Scientist: A phenylalanine on one helix of this Telluribacter response regulator sits amid the antibody's loops. Here is the target: MIKNCLLIDDDIEDNFLFASALQEVAPSMVLDIEDSSVRALKRLQQDHQYCPELIFLDLNMPVLDGKECLVELRKIERFKKVPIIIYSTSSYKKDIVETEQLGSSGYIIKPSGYKEIVAKLREALYSFSGTDTKNTMDAGSI

And the starting Fv, with heavy (HC) and light (LC) chains each numbered sequentially: VH: DVQLQESGPSLVKPSQTLSLTCSVTGDSITKKINSWIRKFPGNRLEYMGFVFYDEDTFYNPSLKSRISITRDTSKNQYYLDLNSVTTEDTATYYCANGTIAYWGQGTLVTVSA VL: DIVLTQSPATLSVTPGNSVSLSCRASQSSTNFFHWYQQKSHESPRLLIKYVATLESGIPSRFSGSGSGTDFTLSINSVETEDFGMYFCQQHDPFLLTFGGGTKLEIK

Predicted complex (target, then binder):
């Protein structure tokens, strides 16, 4: 069972909604939020005791965007098989295809309604719960 | 810069409806969470609720039967209605974005006979 | 529901000295935990987000730490402009909940 996850997203409103929805879906889940991809990457590279079991990653971030961050995360040996789910407002097919090629484990288009956020998170946690193999989450959501 | 400004009555009688307006400049309310907070005498803060950009609302359960938050995107304004007020509703009322990173100046509303 | 207990209620300090303000949660939650400052006749402002991240424009003498249920705001070498109220805030599903505040005042 996944007990902790990391959200990398610089938007404080999106982070509030995500935290609310996650606590509804998995109240015992430990959520960590990093609002800077640069700071997140440095922490993950330097703190070998910090082992998120699931990562949600926004695409549009300053300095180091989500695609660049994904590339760097997959260079870290202990994160080669950790699920990384893109969580983005972008519905462009190009972004979905490119992030999959860069090593994402799934793609969620940020819903415009709170109940849909809950549903997407419940689905994602179910898909990666208790599996030792990479699951591909289809980018066709919303 | 985003600016939020509360307006409305400073005195309301018990049992009436308290109605406040938040006017927002410097950004559109259309794609934002819009919230109301109040600060009681004695410095206690209470998050009252918000309206989501798809018009769904979420209210503090302690206020749910009495509170309404609505908006008018053409005026870039959103509103608080609090029904059936008592003296316990005397507070400084703030509008804020949903995560309360940006606050209005606040308006003191006194409920008394 | 999460209850935040701030201590002390009032903290008197001579400028130049360092202080720590405590906030204890009744149960664990996320790191969506923030510190706010409110000076007299002003609106609250965000100081520290996500436990330890300084908001843009906040002096580096402010720092935050903690995890689980115990959180601390530290001010290294307090300045005269730092006096006022300090509130912690925690995510509580669909809501934000606040501590009762700590008044930082001149000794």
């Amino acid at each position: 069972m996944i007990k902790n996850c990391l959200l990398i997203d610089d938007d404080i409103e999106d982070n509030f909604l995500f935290a609310s929805a996650l606590q509804e879906v998995a109240p015992s889940m430990v959520l960590d939020i990093e609002d800077s991809s640069v700071r997140a990457l440095k922490r993950l590279q330097q703190d070998h005791q910090y082992c998120p079991e699931l990562i949600f990653l926004d695409l549009n971030m300053p300095v180091l965007d989500g695609k660049e961050c994904l590339v760097e995360l997959r260079k870290i040996e202990r994160f080669k098989k950790v699920p990384i789910i893109i969580y983005s407002t972008s519905s462009y097919k190009k972004d979905i295809v490119e992030t999959e090629q860069l090593g994402s484990s799934g793609y969620i288009i940020k819903p415009s309604g709170y109940k849909e956020i809950v549903a997407k998170l419940r689905e994602a946690l179910y898909s990666f719960s208790g599996t030792d193999t990479k699951n591909t989450m289809d980018a066709g959501s919303i | 810069d985003v600016q939020l400004q509360e307006s409305g009555p400073s005195l309301v009688k018990p049992s009436q409806t308290l109605s406040l307006t938040c006017s927002v400049t410097g950004d559109s309310i259309t794609k934002k969470i819009n919230s109301w907070i109040r600060k009681f005498p004695g410095n206690r803060l209470e998050y009252m609720g918000f309206v989501f950009y798809d018009e769904d609302t979420f209210y503090n359960p302690s206020l749910k039967s009495r509170i309404s938050i609505t908006r008018d995107t053409s005026k870039n304004q959103y509103y608080l209605d609090l029904n059936s007020v008592t003296t316990e509703d005397t507070a400084t009322y703030y509008c804020a974005n949903g995560t309360i990173a940006y606050w209005g100046q606040g308006t003191l509303v006194t409920v008394s006979a | 529901d999460i209850v935040l207990t701030q201590s002390p209620a009032t903290l008197s300090v001579t400028p130049g000295n360092s202080v720590s303000l405590s906030c204890r949660a009744s149960q664990s939650s996320t790191n969506f935990f923030h510190w706010y400052q409110q000076k007299s006749h002003e609106s609250p402002r965000l100081l520290i987000k996500y436990v330890a991240t300084l908001e843009s424009g906040i002096p580096s003498r402010f720092s935050g730490s903690g995890s689980g249920t115990d959180f601390t705001l530290s001010i290294n070498s307090v300045e005269t402009e730092d006096f006022g109220m300090y509130f912690c805030q925690q995510h509580d599903p669909f809501l934000l909940t606040f501590g009762g505040g700590t008044k930082l005042e001149i000794k």

Colleague: That is target F16, met by HC I33, F50 and T99 and LC F32, H91 and L96. Every structure and outcome here is computed, not measured.

Scientist: Each trial modifies the best design so far, the incumbent. What about Y to N at HC position 53 with N to D at LC position 31?

Colleague: Predicted affinity falls sharply. In CDR-H2, Y53 rests on target S112, while N31 in CDR-L1 hydrogen-bonds to target D32 and the I33 backbone. The mutant has no reliable pose, but aspartate beside D32 plausibly brings repulsion.

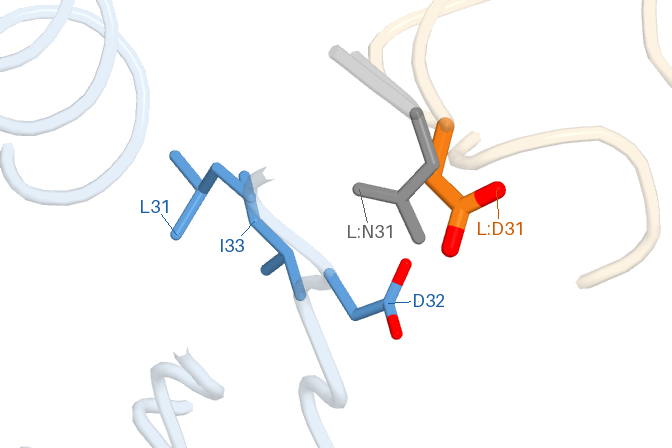
LC N to D at position 31 near target D32 and I33, with the old side chain gray, the new orange and the target blue. Throughout, dashed lines are the polar contacts of just the one model drawn; the text counts only contacts that most of the models share.

Scientist: Y to F at HC position 53, with F to H at LC position 32?

Colleague: It is predicted to bind far worse. F32 in CDR-L1 lies against target I12, N15, F16 and I33, a largely greasy patch that may suit polar histidine poorly. With no trustworthy structure and Y53's hydroxyl also gone, blame is uncertain.

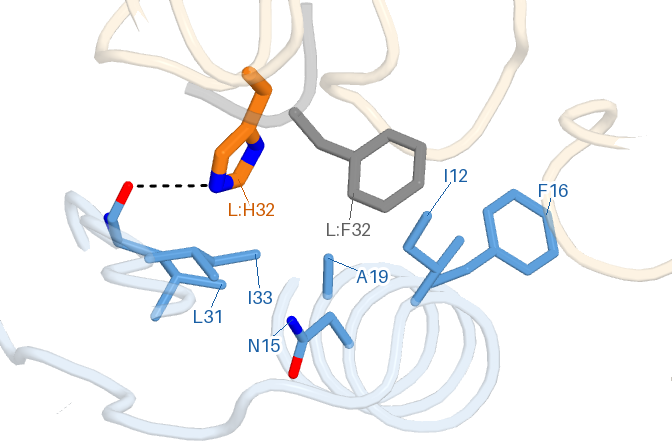
LC F to H at position 32 near target I12, F16 and I33.

Scientist: K to R at HC position 32, with T to S at LC position 30?

Colleague: Predicted affinity holds about level, so neither is kept. In CDR-H1, arginine retains lysine's contact with target E13 and adds a salt bridge to D11. Serine, like threonine, touches target L31, and neighboring LC S29 gains a backbone bond there, without net benefit.

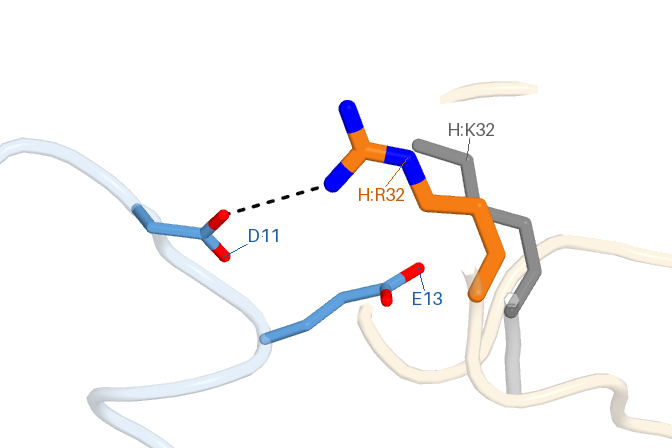
HC K to R at position 32 near target D11 and E13.

Scientist: In CDR-L3, H to V at position 91 and L to S at position 95?

Colleague: The predicted effect is strongly negative. LC H91 contacts target F16 and A19 and hydrogen-bonds to S20 and Q23, whereas L95 only grazes F16. No dependable pose emerges, though valine's inability to form those bonds is the likelier cause.

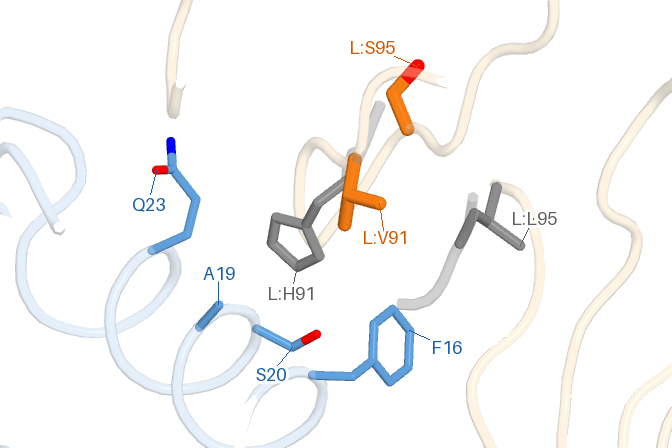
LC H to V at position 91 and L to S at position 95 near target F16, S20 and Q23.

Scientist: Y to N at LC position 50, alone?

Colleague: Predicted affinity drops steeply. This CDR-L2 tyrosine hydrogen-bonds to target N15 and lays its ring against I33 and D35. The mutant cannot be placed with confidence, but asparagine is probably too short to do both jobs.

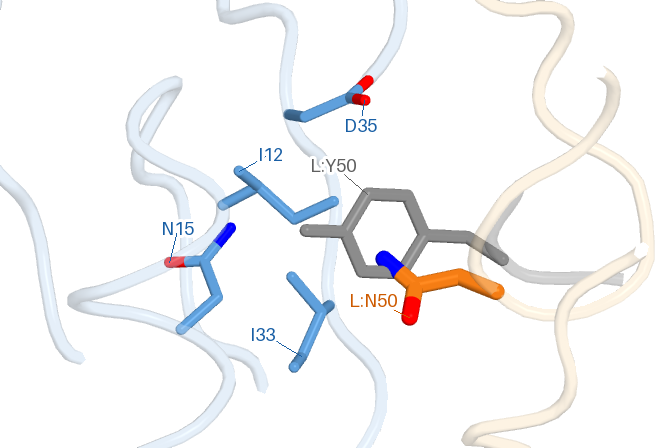
LC Y to N at position 50 near target N15, I33 and D35.

Scientist: I to V at HC position 33, with S to I at LC position 29?

Colleague: The pair is predicted to bind much worse, with no settled pose. HC I33 covers target E13, F16 and L17, and LC S29 hydrogen-bonds to target Q23. Valine trims the packing and isoleucine removes a hydroxyl; either could matter.

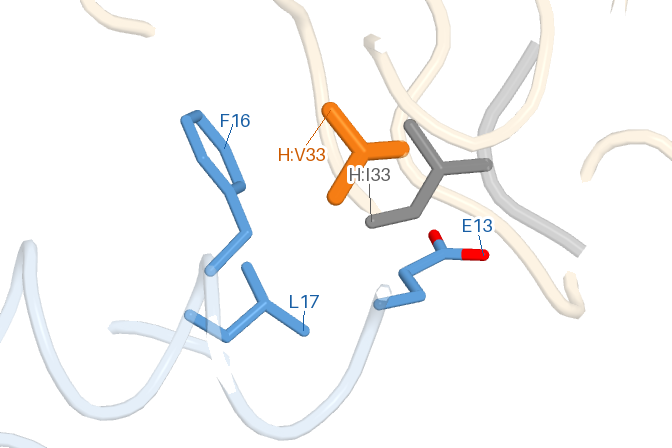
HC I to V at position 33 near target E13, F16 and L17.

Scientist: F to L at LC position 32, by itself?

Colleague: Predicted affinity falls. Leucine keeps the contact with target I33 but loses I12, N15 and F16. Hydrophobicity alone seems insufficient without the breadth of the phenyl ring.

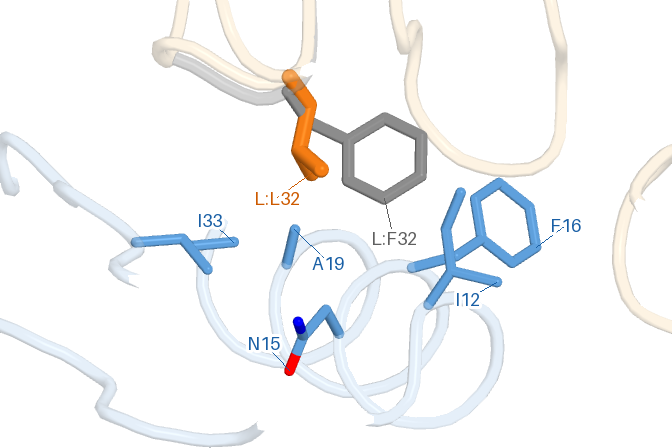
LC F to L at position 32 near target I12, N15, F16 and I33.

Scientist: Y to S at HC position 53, with N to Y at LC position 31?

Colleague: The predicted effect is heavily negative, and the pose is unresolved. Serine offers target S112 less surface, while tyrosine may be too bulky where asparagine bonds to the target strand at D32 and I33.

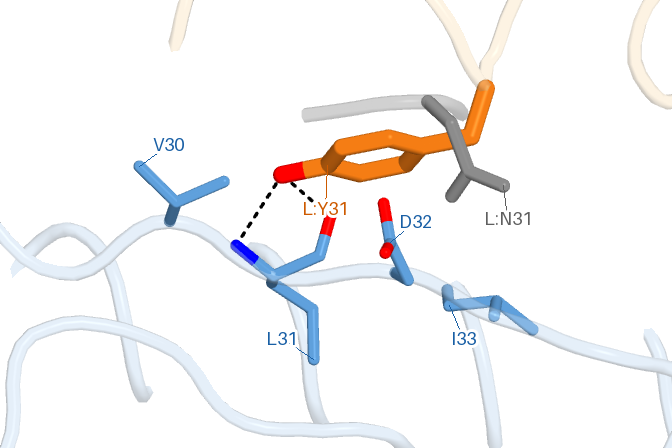
LC N to Y at position 31 near target L31, D32 and I33.

Scientist: F to W at HC position 50, with N to H at LC position 31?

Colleague: Predicted affinity plunges, leaving no credible pose. F50 in CDR-H2 touches target F16, which tryptophan might crowd. Every N31 replacement so far fares badly, suggesting its amide fits the strand, though each comes with another mutation.

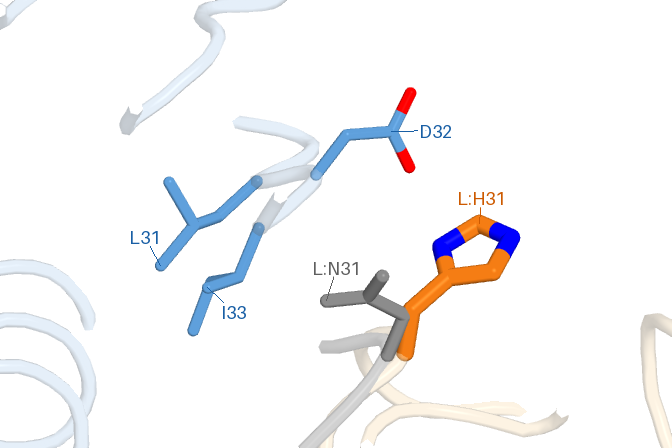
LC N to H at position 31 near target D32 and I33.

Scientist: I to T at HC position 33?

Colleague: The predicted effect is neutral, and the incumbent stays. Threonine keeps the backbone bond to target E13 and trades packing on E13, F16 and L17 for another hydrogen bond to E13. A smaller residue is thus tolerable, hinting that LC S29 mattered in the valine trial.

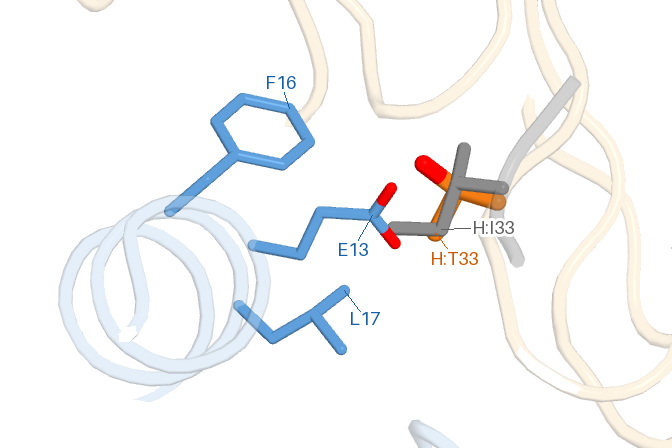
HC I to T at position 33 near target E13, F16 and L17.

Scientist: T to V at HC position 99, with A to S at LC position 52?

Colleague: Predicted affinity rises, and both enter the incumbent. In CDR-H3, valine contacts target E13 and F16 as threonine does, but a methyl replacing the hydroxyl may suit F16 better. Position 52 in CDR-L2 has no lasting contact either way, though its contribution cannot be excluded.

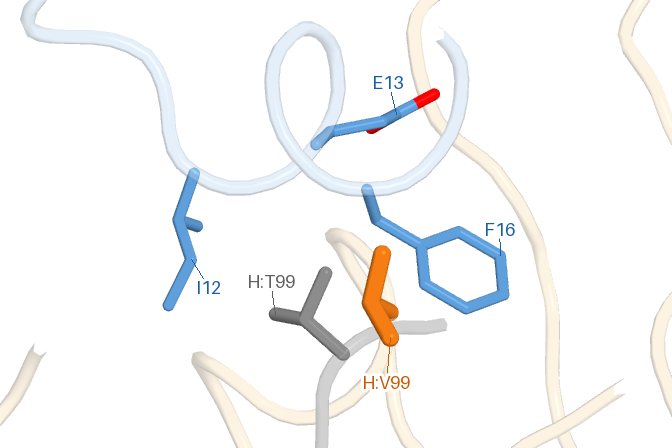
HC T to V at position 99 near target E13 and F16.

Scientist: Y to R at HC position 53, with T to S at LC position 30 again?

Colleague: This is predicted to bind better, so both carry forward. In the incumbent, Y53 hydrogen-bonds to target E13 and touches L17 and S112; arginine merely brushes P111 and S112. Serine still meets target L31. LC N31 loses its bond to D32, but it and LC S29 gain backbone bonds to L31, as HC G98 does to E13. Those may explain the gain, which neither mutation can claim alone.

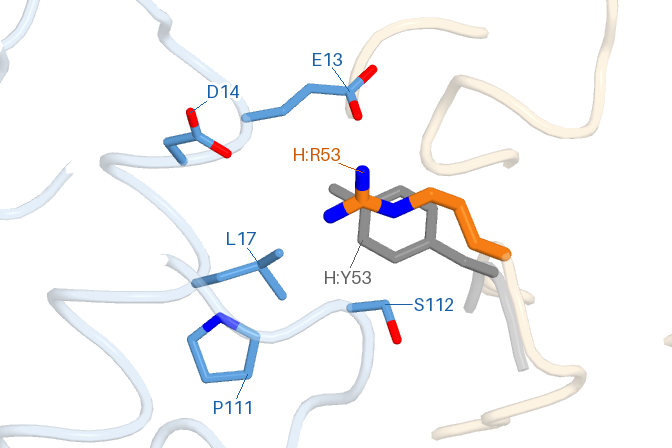
HC Y to R at position 53 near target E13, P111 and S112.

Scientist: T to I at HC position 57?

Colleague: The predicted effect is positive, giving a new incumbent. Neither residue makes steady target contact, so the influence is presumably indirect, perhaps through the shape of CDR-H2. HC R53 now hydrogen-bonds to the target S112 backbone and LC K49 packs against target D35, although LC H91 loses its bond to the S20 backbone.

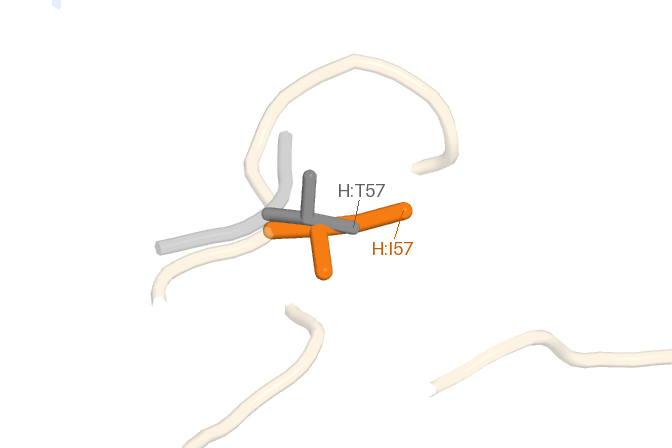
HC T to I at position 57, with no target residue close enough to draw.

Scientist: G to N at HC position 98, with L to V at LC position 96?

Colleague: Predicted affinity declines. In CDR-H3, asparagine keeps glycine's backbone bond to target E13 and adds packing; in CDR-L3, valine still reaches F16. Despite some gains elsewhere, HC F58 leaves target Y114, and LC S29 and P93 leave Q23, which may be the cost.

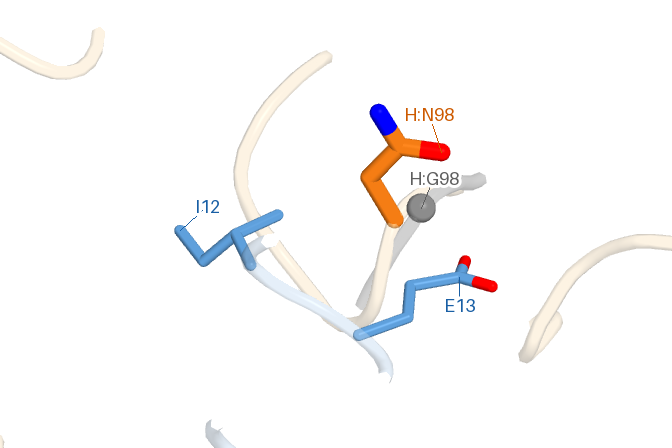
HC G to N at position 98 near target I12 and E13.

Scientist: The same G to N at HC position 98, with L to P at LC position 95?

Colleague: That is predicted to bind far worse. Asparagine behaves as before, while proline loses leucine's faint touch on target F16 and may distort CDR-L3. HC F58 again leaves target Y114, and LC S29 loses its bonds to Q23 and L31.

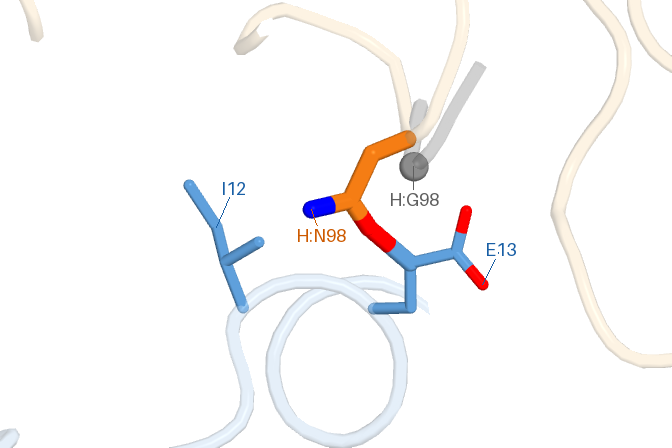
HC G to N at position 98 beside target I12 and E13.

Scientist: On the LC, Y to R at position 50 and L to P at position 96?

Colleague: Predicted affinity falls a long way. Arginine forms a salt bridge with target D35 and touches I12, but gives up tyrosine's N15 bond and I33 packing. Proline loses F16, and the pose shifts. The charge pair apparently cannot compensate.

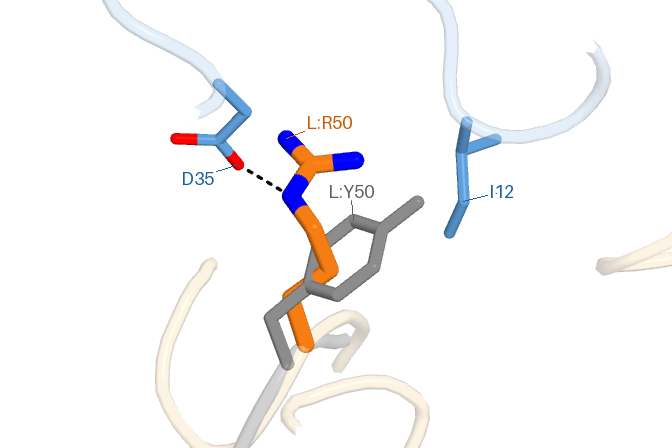
LC Y to R at position 50 near target I12 and D35, with the old binder laid onto the new pose.

Scientist: On the HC, K to S at position 32 and V to A at position 99?

Colleague: Predicted affinity is essentially unchanged, so the incumbent stands. Serine retains little of lysine's contact with target E13. Alanine keeps E13 and F16, adding I12 and a backbone bond to E13, perhaps offsetting that loss.

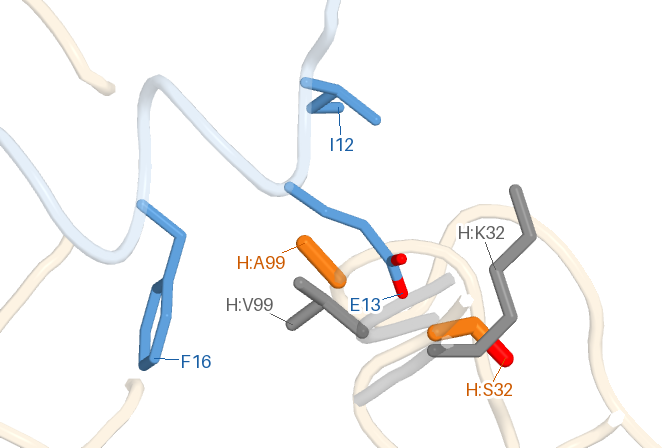
HC K to S at position 32 and V to A at position 99 near target I12, E13 and F16.

Scientist: Which design comes out best?

Colleague: The one with HC R53, I57 and V99 and LC S30 and S52. It is predicted to bind far better than the start, with a confidently modelled interface: VH: DVQLQESGPSLVKPSQTLSLTCSVTGDSITKKINSWIRKFPGNRLEYMGFVFRDEDIFYNPSLKSRISITRDTSKNQYYLDLNSVTTEDTATYYCANGVIAYWGQGTLVTVSA VL: DIVLTQSPATLSVTPGNSVSLSCRASQSSSNFFHWYQQKSHESPRLLIKYVSTLESGIPSRFSGSGSGTDFTLSINSVETEDFGMYFCQQHDPFLLTFGGGTKLEIK

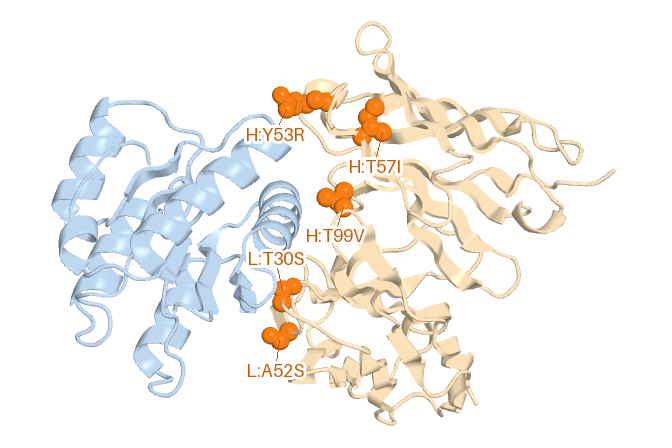
The final complex, target pale blue and binder pale orange, with side chains that differ from the start as orange spheres.

Scientist: So what does this target want?

Colleague: The predictions favor a hydrophobic surround for target F16: phenylalanines at LC 32 and HC 50, leucine at LC 96 and a small nonpolar residue at HC 99. They favor LC Y50 bonding to target N15, LC H91 to S20, and small polar residues at LC 29 to 31 along the target strand. Target E13 takes backbone bonds from HC G98 and from HC 33, where isoleucine or threonine serves. Near target S112 and Y114, the preferred CDR-H2 carries R53, I57 and F58.

Avoid replacing the rings at LC 32 and 50. On the weaker evidence of paired mutations, also avoid acid or bulk at LC 31, valine at LC 91, asparagine at HC 98 and prolines at LC 95 or 96. Neither added salt bridge comes with a predicted gain.